# Substitutions in a minibinder against a bacterial VRR-NUC domain-containing protein

A tryptophan set between two lysines on a β-strand marked the binding site on the target, a bacterial VRR-NUC domain-containing protein. All structures and outcomes described here were predicted by a model, and none was measured.

Target sequence: MIESDFTRAVHKKIPATVRKWKINDNFFGGVSDAFYRRLDGVGSPTWVEYKYIKALPKRESTLIVPKLSAQQRVWLEEAEAAGEKAFVIVGYKSKGVVYALDELDGITCEEFQKRLQSYQQLADVITASVQM

Starting binder sequence: SKKKKKQEEEIEELEEELEEAMEAGDPEVTLALWWKILRIRHEMEGDEDGGWDVPTRAEFIEIMSRRGYRRLQ

Folding the sequences together gives this model.
Amino acid sequence: MIESDFTRAVHKKIPATVRKWKINDNFFGGVSDAFYRRLDGVGSPTWVEYKYIKALPKRESTLIVPKLSAQQRVWLEEAEAAGEKAFVIVGYKSKGVVYALDELDGITCEEFQKRLQSYQQLADVITASVQM
Amino acid sequence: SKKKKKQEEEIEELEEELEEAMEAGDPEVTLALWWKILRIRHEMEGDEDGGWDVPTRAEFIEIMSRRGYRRLQ
């Protein structure tokens, strides 16, 4: 399983009332991979950077840090400063963890495992985020 | 794959035009070209299992012009 397979599985659980764009930023640098908003345009959109890891660290105390470029971090930070929503989803197997921007320095492997959510739960987080 | 090769050639031409528009500092043309590339890529991938939407030109420009494109003139 790769990142795109994981993202596709989450998207199957997101309702059709949510606009889902794939951004292929070969030009600016740093634009998040995914953009979500209500189809009716109400509220603020959400930007998501997806990451995927194939294995966990051996030690429970090891930090799991999403690999983001400086430009990717700035994009997400600017989105939040503008009143939009932004977060990172790190997939592992058929589950994932939502990282807030203040968690991007890492969370322990132990906490990561405790916070694993199903595709449906992740989709629910995204869907709720665009309602505001 | 004959259709796919035509689409790849079209994308290459649009990318060249986009680079010229970026150098000229023309944000409307730059974003319109980027949108065309996104639409072609979406057609090439198919969206049956992916669930990605096709943006309208106006929606794309609205969202990306806020912070997404910051090329200085």

That tryptophan, target W21, met binder W52 and P55 from a long loop and E59, F60 and I63 from helix 3. Binder helices 1 and 2 gathered around a target loop bearing F27 and F28. Each mutant was made from, and compared with, the best design so far, called the template.

Mutant 1. R41K, in binder helix 2, left predicted affinity about the same. Arginine and lysine both only grazed target N24 and N26, so the exchange kept a long, positive side chain at a lightly engaged position. The starting design remained the template.

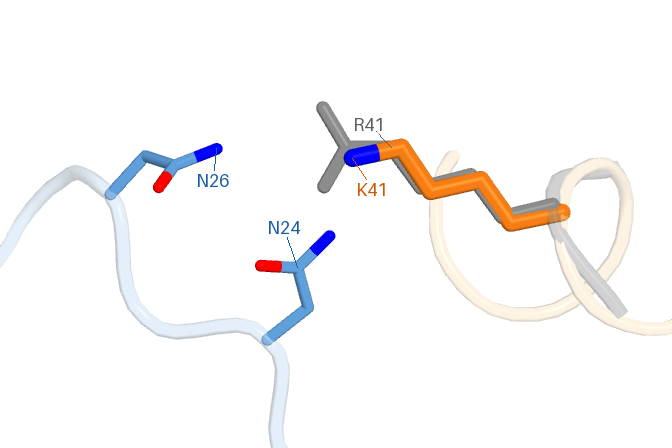
R41K near target N24 and N26, with the old side chain in gray, the new one in orange and target residues in blue. Dashes in these pictures mark polar contacts in a single prediction; some don't hold up in repeat predictions, and the text doesn't count them.

Mutant 2. The loop substitution D49Y was predicted to be harmless. Binder D49 had brushed target R8, whereas the tyrosine lay against target K22, and binder R41 settled onto target N24. These added contacts brought no evident advantage, and the substitution was not kept.

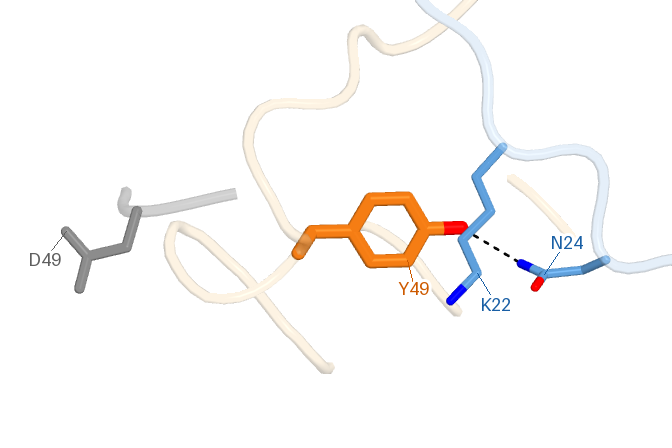
D49Y with target K22 and N24, the old binder superimposed on the new pose.

Mutant 3. M22Q/R41G scored level with the template. In helix 1, glutamine kept only a trace of the methionine's contact with target F27, and in helix 2, glycine gave up the arginine's faint contact with target N24 and N26. Neither original side chain appeared essential to this template, which was retained.

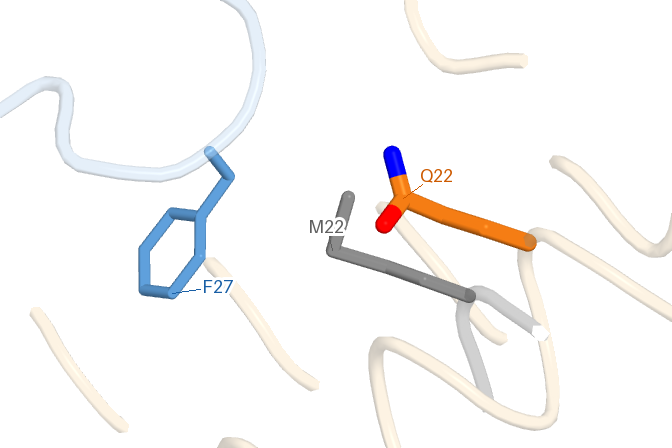
M22Q beside target F27.

Mutant 4. W34Y/E59Q was a poorer predicted binder and was discarded. In the template, W34 of helix 2 rested on target I23, D25, F27 and F28, while E59 of helix 3 touched target W21 and formed a salt bridge with target R19. The mutant could not be placed reliably on the target. A smaller ring, a lost charge or both may have been responsible.

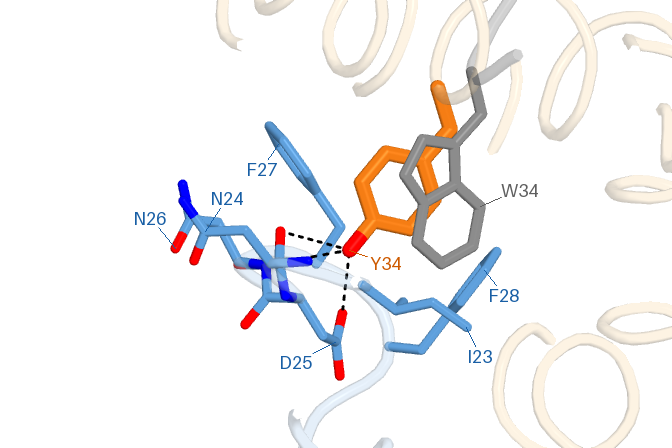
W34Y and the target loop from I23 to F28.

Mutant 5. With D53Y/E62H, predicted affinity fell, and the template stood. Binder D53 had lain against target R19 and hydrogen-bonded to the backbone of target K20, and binder E62 had paired with target R37. Removing two acids from this basic surface was a plausible cause, but the mutant's binding geometry was uncertain and the two effects could not be separated.

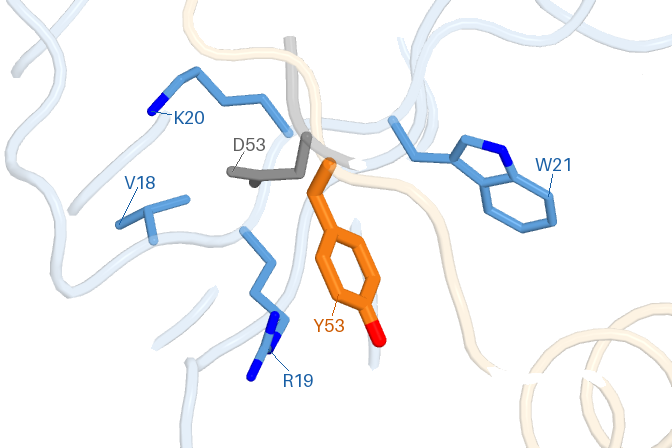
D53Y and target V18, R19, K20 and W21.

Mutant 6. R67A/Y69F, in helix 3, made no appreciable difference to predicted binding and was not adopted. Binder R67 had stretched along target W75, E78 and A79 and formed a salt bridge with E84; alanine touched target W47 instead. Phenylalanine preserved the tyrosine's contact with target F28. Binder M64 left target V31, but new contacts, including binder T30 against target F28, may have offset the losses.

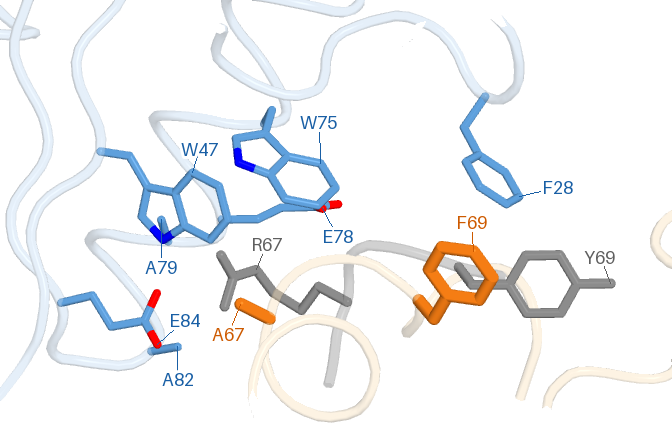
R67A/Y69F with target F28, W47, W75, E78, A79, A82 and E84.

Mutant 7. M22L scored neither above nor below the template, which stayed in place. The methionine had leaned on target F27, while the shorter, branched leucine made no persistent contact with the target. As in mutant 3, this contact appeared dispensable.

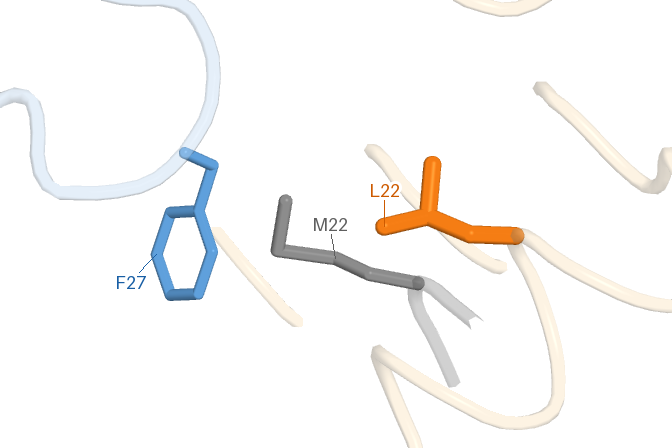
M22L beside target F27.

Mutant 8. E45Q/R67M was predicted to be harmless, though not helpful, and was set aside. Glutamine in helix 2 lost the salt bridge to target K22. Methionine lost the one to target E84 but kept the contacts with target W75, E78 and A79 and added W47, suggesting that a nonpolar chain could serve here. Binder R71 also formed a salt bridge with target E78.

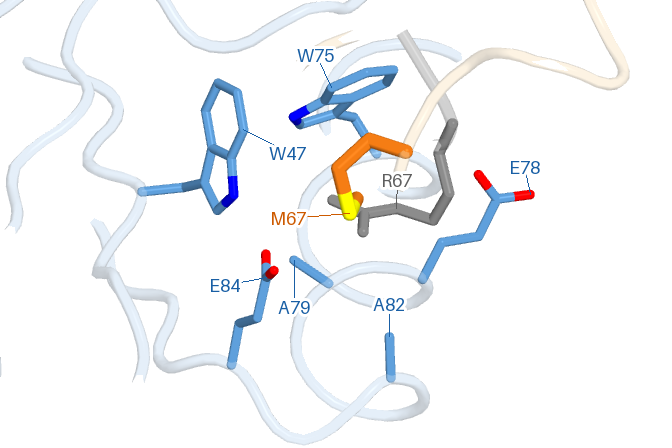
R67M among target W47, W75, E78, A79, A82 and E84.

Mutant 9. Predicted affinity held steady with E45N, and the template was unchanged. The short, neutral asparagine lost touch with target K22, while binder T30 came against target F28. Together with mutant 8, this suggested that the E45 salt bridge contributed little.

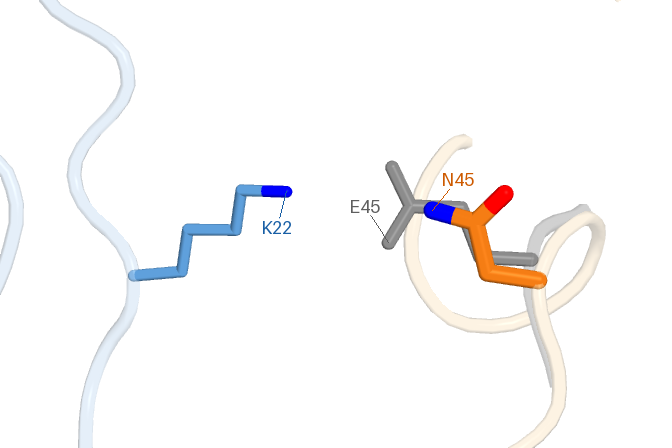
E45N near target K22.

Mutant 10. I63V, in helix 3, was predicted to improve binding and was carried forward. Valine sat against the same target aromatics as isoleucine: W21, F35 and W47. A β-branched side chain one carbon smaller may have fitted these rings more comfortably, but the contacts themselves did not explain the gain.

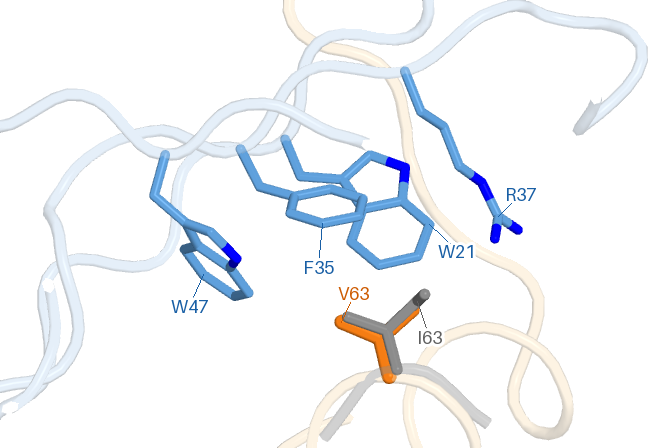
I63V with target W21, F35, R37 and W47.

Mutant 11. D53T scored about the same as the new template and was not retained. Threonine preserved the hydrogen bonding to the backbone of target K20, part of which ran through the binder's own main chain and so required no particular side chain. Elsewhere, a salt bridge formed between binder D47 and target K22 as that between binder E62 and target R37 disappeared.

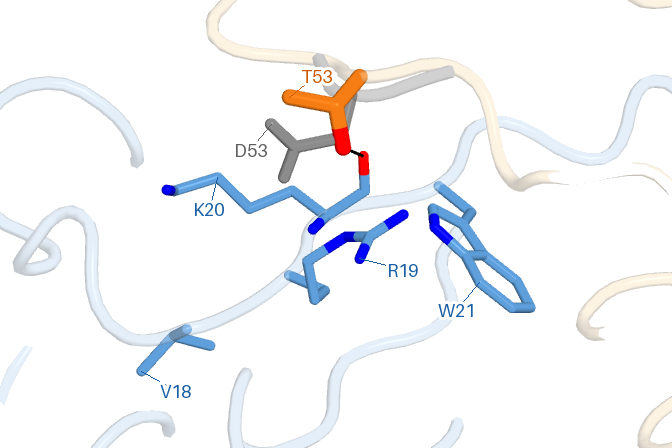
D53T along the target strand from V18 to W21.

Mutant 12. The loop substitution P55L was predicted to be harmful and was rejected. Proline had rested on target W21, and leucine reached target R19 and F35 as well. However, binder E59 came away from target W21, and binder W34 from target I23 and F27. The compact, rigid proline may have held the loop in a shape that suited the rest of the interface.

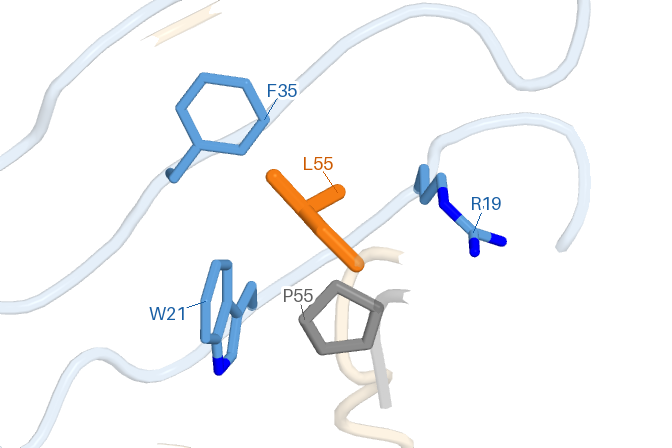
P55L with target R19, W21 and F35.

Mutant 13. Predicted affinity rose with R67V, which joined I63V in the template. Valine gave up the arginine's salt bridge and its contacts with target W75, E78 and A79, and lay against target F35 and E84. In helix 1, binder L18 gained target F28, and binder E19 and M22 gained target F27, although binder W34 lost target D25 and F27. Alanine and methionine had brought no gain in earlier double mutants, so the benefit may have come from valine's fit or the shifted pose more than from removing the charge.

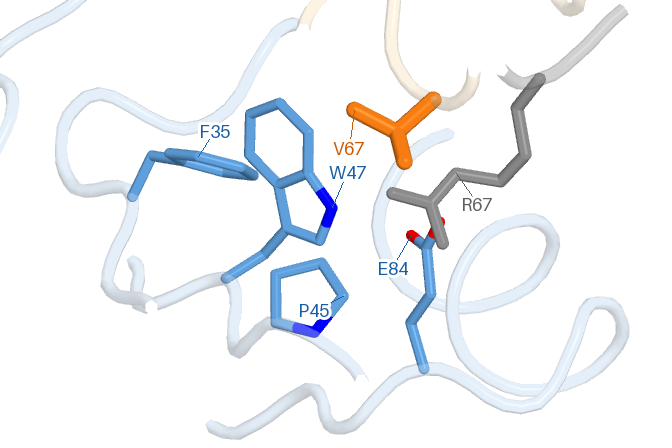
R67V with target F35, P45, W47 and E84, the old binder superimposed on the new pose.

Mutant 14. D49Y/D53T scored far below the template and was dropped. Tyrosine replaced a backbone hydrogen bond to target R8 with packing against target S4, R8 and K22. Threonine kept the hydrogen bonding to the target K20 backbone but lost the salt bridges that binder D53 now made with target R19 and K20. Each substitution had been tolerated alone on an earlier template, so either their combination or the changed pose probably made them costly.

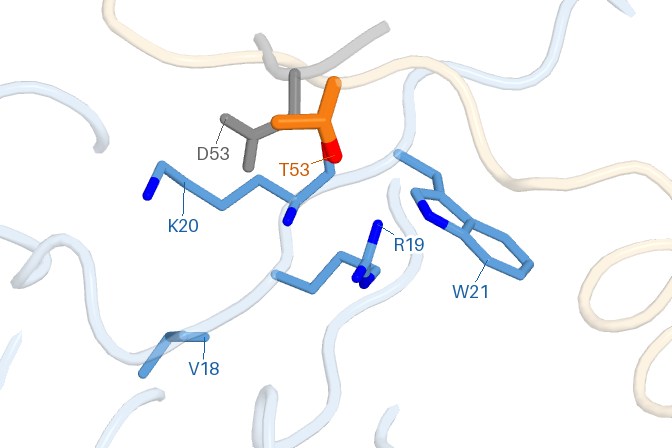
D53T beside target V18, R19, K20 and W21.

Mutant 15. D49Y alone was predicted to impair binding, leaving the template as it was. The backbone hydrogen bond to target R8 vanished, and the tyrosine found no lasting partner. Binder L18, R41 and H42 also lost contacts. That hydrogen bond had been absent from the template of mutant 2, which could explain the different outcomes. The decline was smaller than in mutant 14, implying that D53T had added to the damage there.

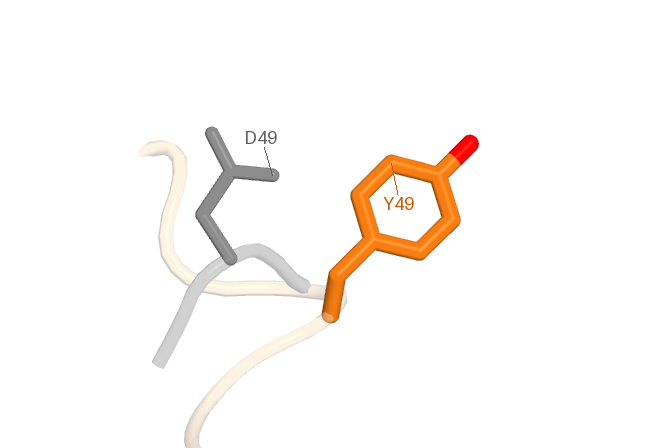
D49Y with the old binder superimposed on the new pose and no target residue near enough to draw.

Mutant 16. E48L/V67W was a better predicted binder and became the template. Loop position 48 made no stable target contact as either glutamate or leucine. Tryptophan kept the valine's contacts with target F35 and E84 and extended to S44 and P45. Binder W34 and L38 also engaged target D25, the former through a hydrogen bond as well as packing. Wider coverage by the indole ring was a reasonable explanation, but neither substitution was tested alone.

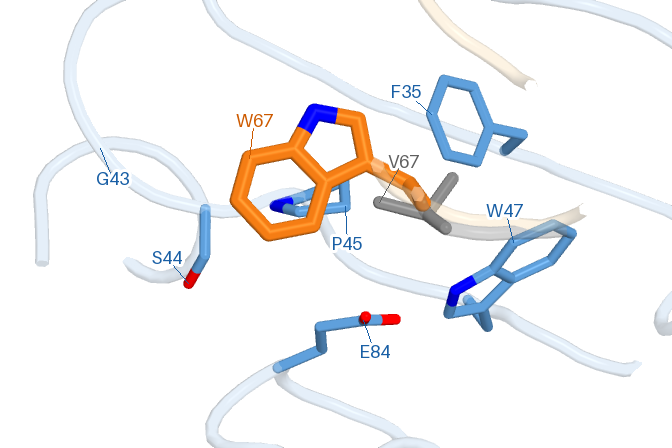
V67W with target F35, G43, S44, P45, W47 and E84.

Mutant 17. With L72F, near the binder's C-terminus, predicted affinity fell, and leucine was kept. Leucine had touched both target F28 and W75, whereas phenylalanine reached only F28. Binder H42 also lost its hold on target I23, and binder R71 its packing against target E78. The flat, larger ring presumably fitted less well between the two target aromatics.

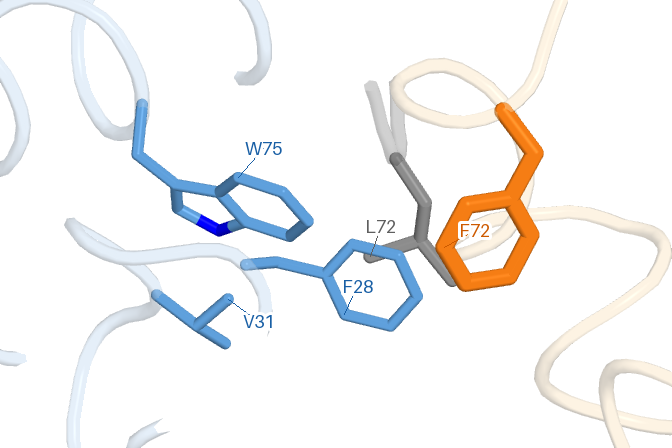
L72F with target F28, V31 and W75.

Mutant 18. W52Y was predicted to impair binding severely and was discarded. Tyrosine contacted the same target residues as tryptophan (T7, H11, K20, W21, K22 and A34), so the local contacts did not account for the loss. The smaller ring may have filled this space between helix and strands less completely. Farther away, binder L18 and E19 lost target F28 and F27, respectively, and binder W34 lost its hydrogen bond to target D25.

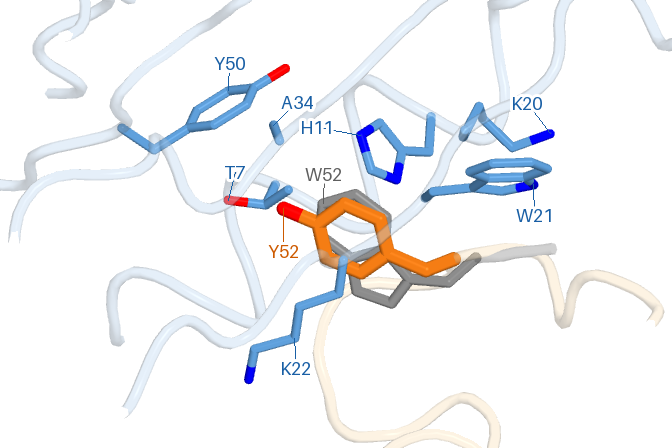
W52Y among target T7, H11, K20, W21, K22, A34 and Y50.

Mutant 19. L18A/G50A was a much poorer predicted binder and was not kept. In helix 1, leucine had spanned target F27 and F28, but alanine reached only F27. In the loop, the glycine's backbone hydrogen bond to target H11 gave way to glancing contacts with target R8 and H11. Reduced hydrophobic packing, a loop conformation that needed glycine, or both could have caused the decline.

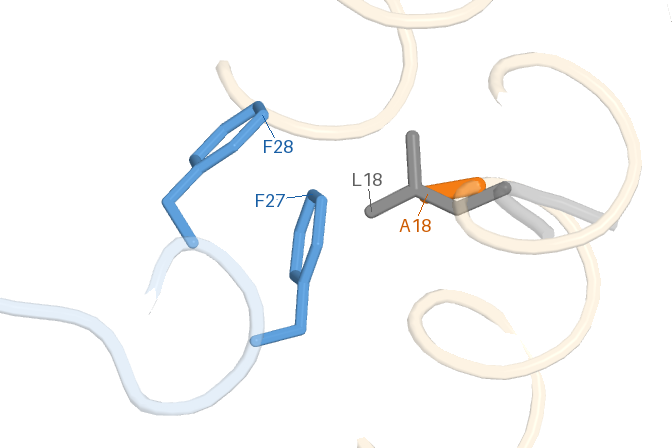
L18A beside target F27 and F28.

The best design was mutant 16, which carried E48L/I63V/R67W relative to the start. It was a far better predicted binder than the starting design, and its interface was modelled with confidence.

Final binder sequence: SKKKKKQEEEIEELEEELEEAMEAGDPEVTLALWWKILRIRHEMEGDLDGGWDVPTRAEFIEVMSRWGYRRLQ

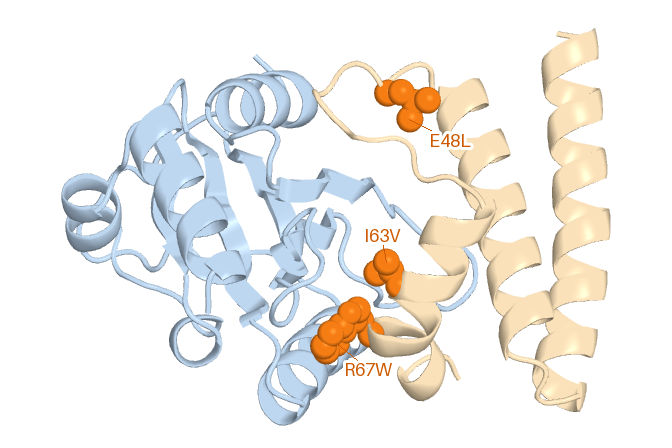
The final complex, with the target in pale blue, the binder in pale orange and side chains that differ from the start as orange spheres.

Overall, the predictions favored closely fitted nonpolar side chains against the target's aromatic surface. On helix 3, valine was preferred to isoleucine at binder position 63, facing target W21 and F35. Position 67 accepted varied side chains but did best with uncharged ones that reached target F35: valine, and then tryptophan in company with E48L. In the binder's loops, the predictions favored tryptophan at 52, proline at 55 against target W21, and leucine at 72 between target F28 and W75.

The predictions also favored aspartate at binder positions 49 and 53 once the former made a backbone hydrogen bond to target R8 and the latter paired with the basic target strand at R19 and K20. Binder L18 and W34 on the target's phenylalanine loop, G50 beside target H11 and E59 beside target R19 appeared worth preserving, although each was changed only in a double mutant. Positions 22, 41 and 45 were tolerant in the starting design. The changes to avoid were a smaller ring at 52, bulkier residues at 55 and 72, and tyrosine at 49 in the later pose. Additional contacts did not in themselves raise predicted affinity, and a substitution that was harmless on one template could be harmful on another.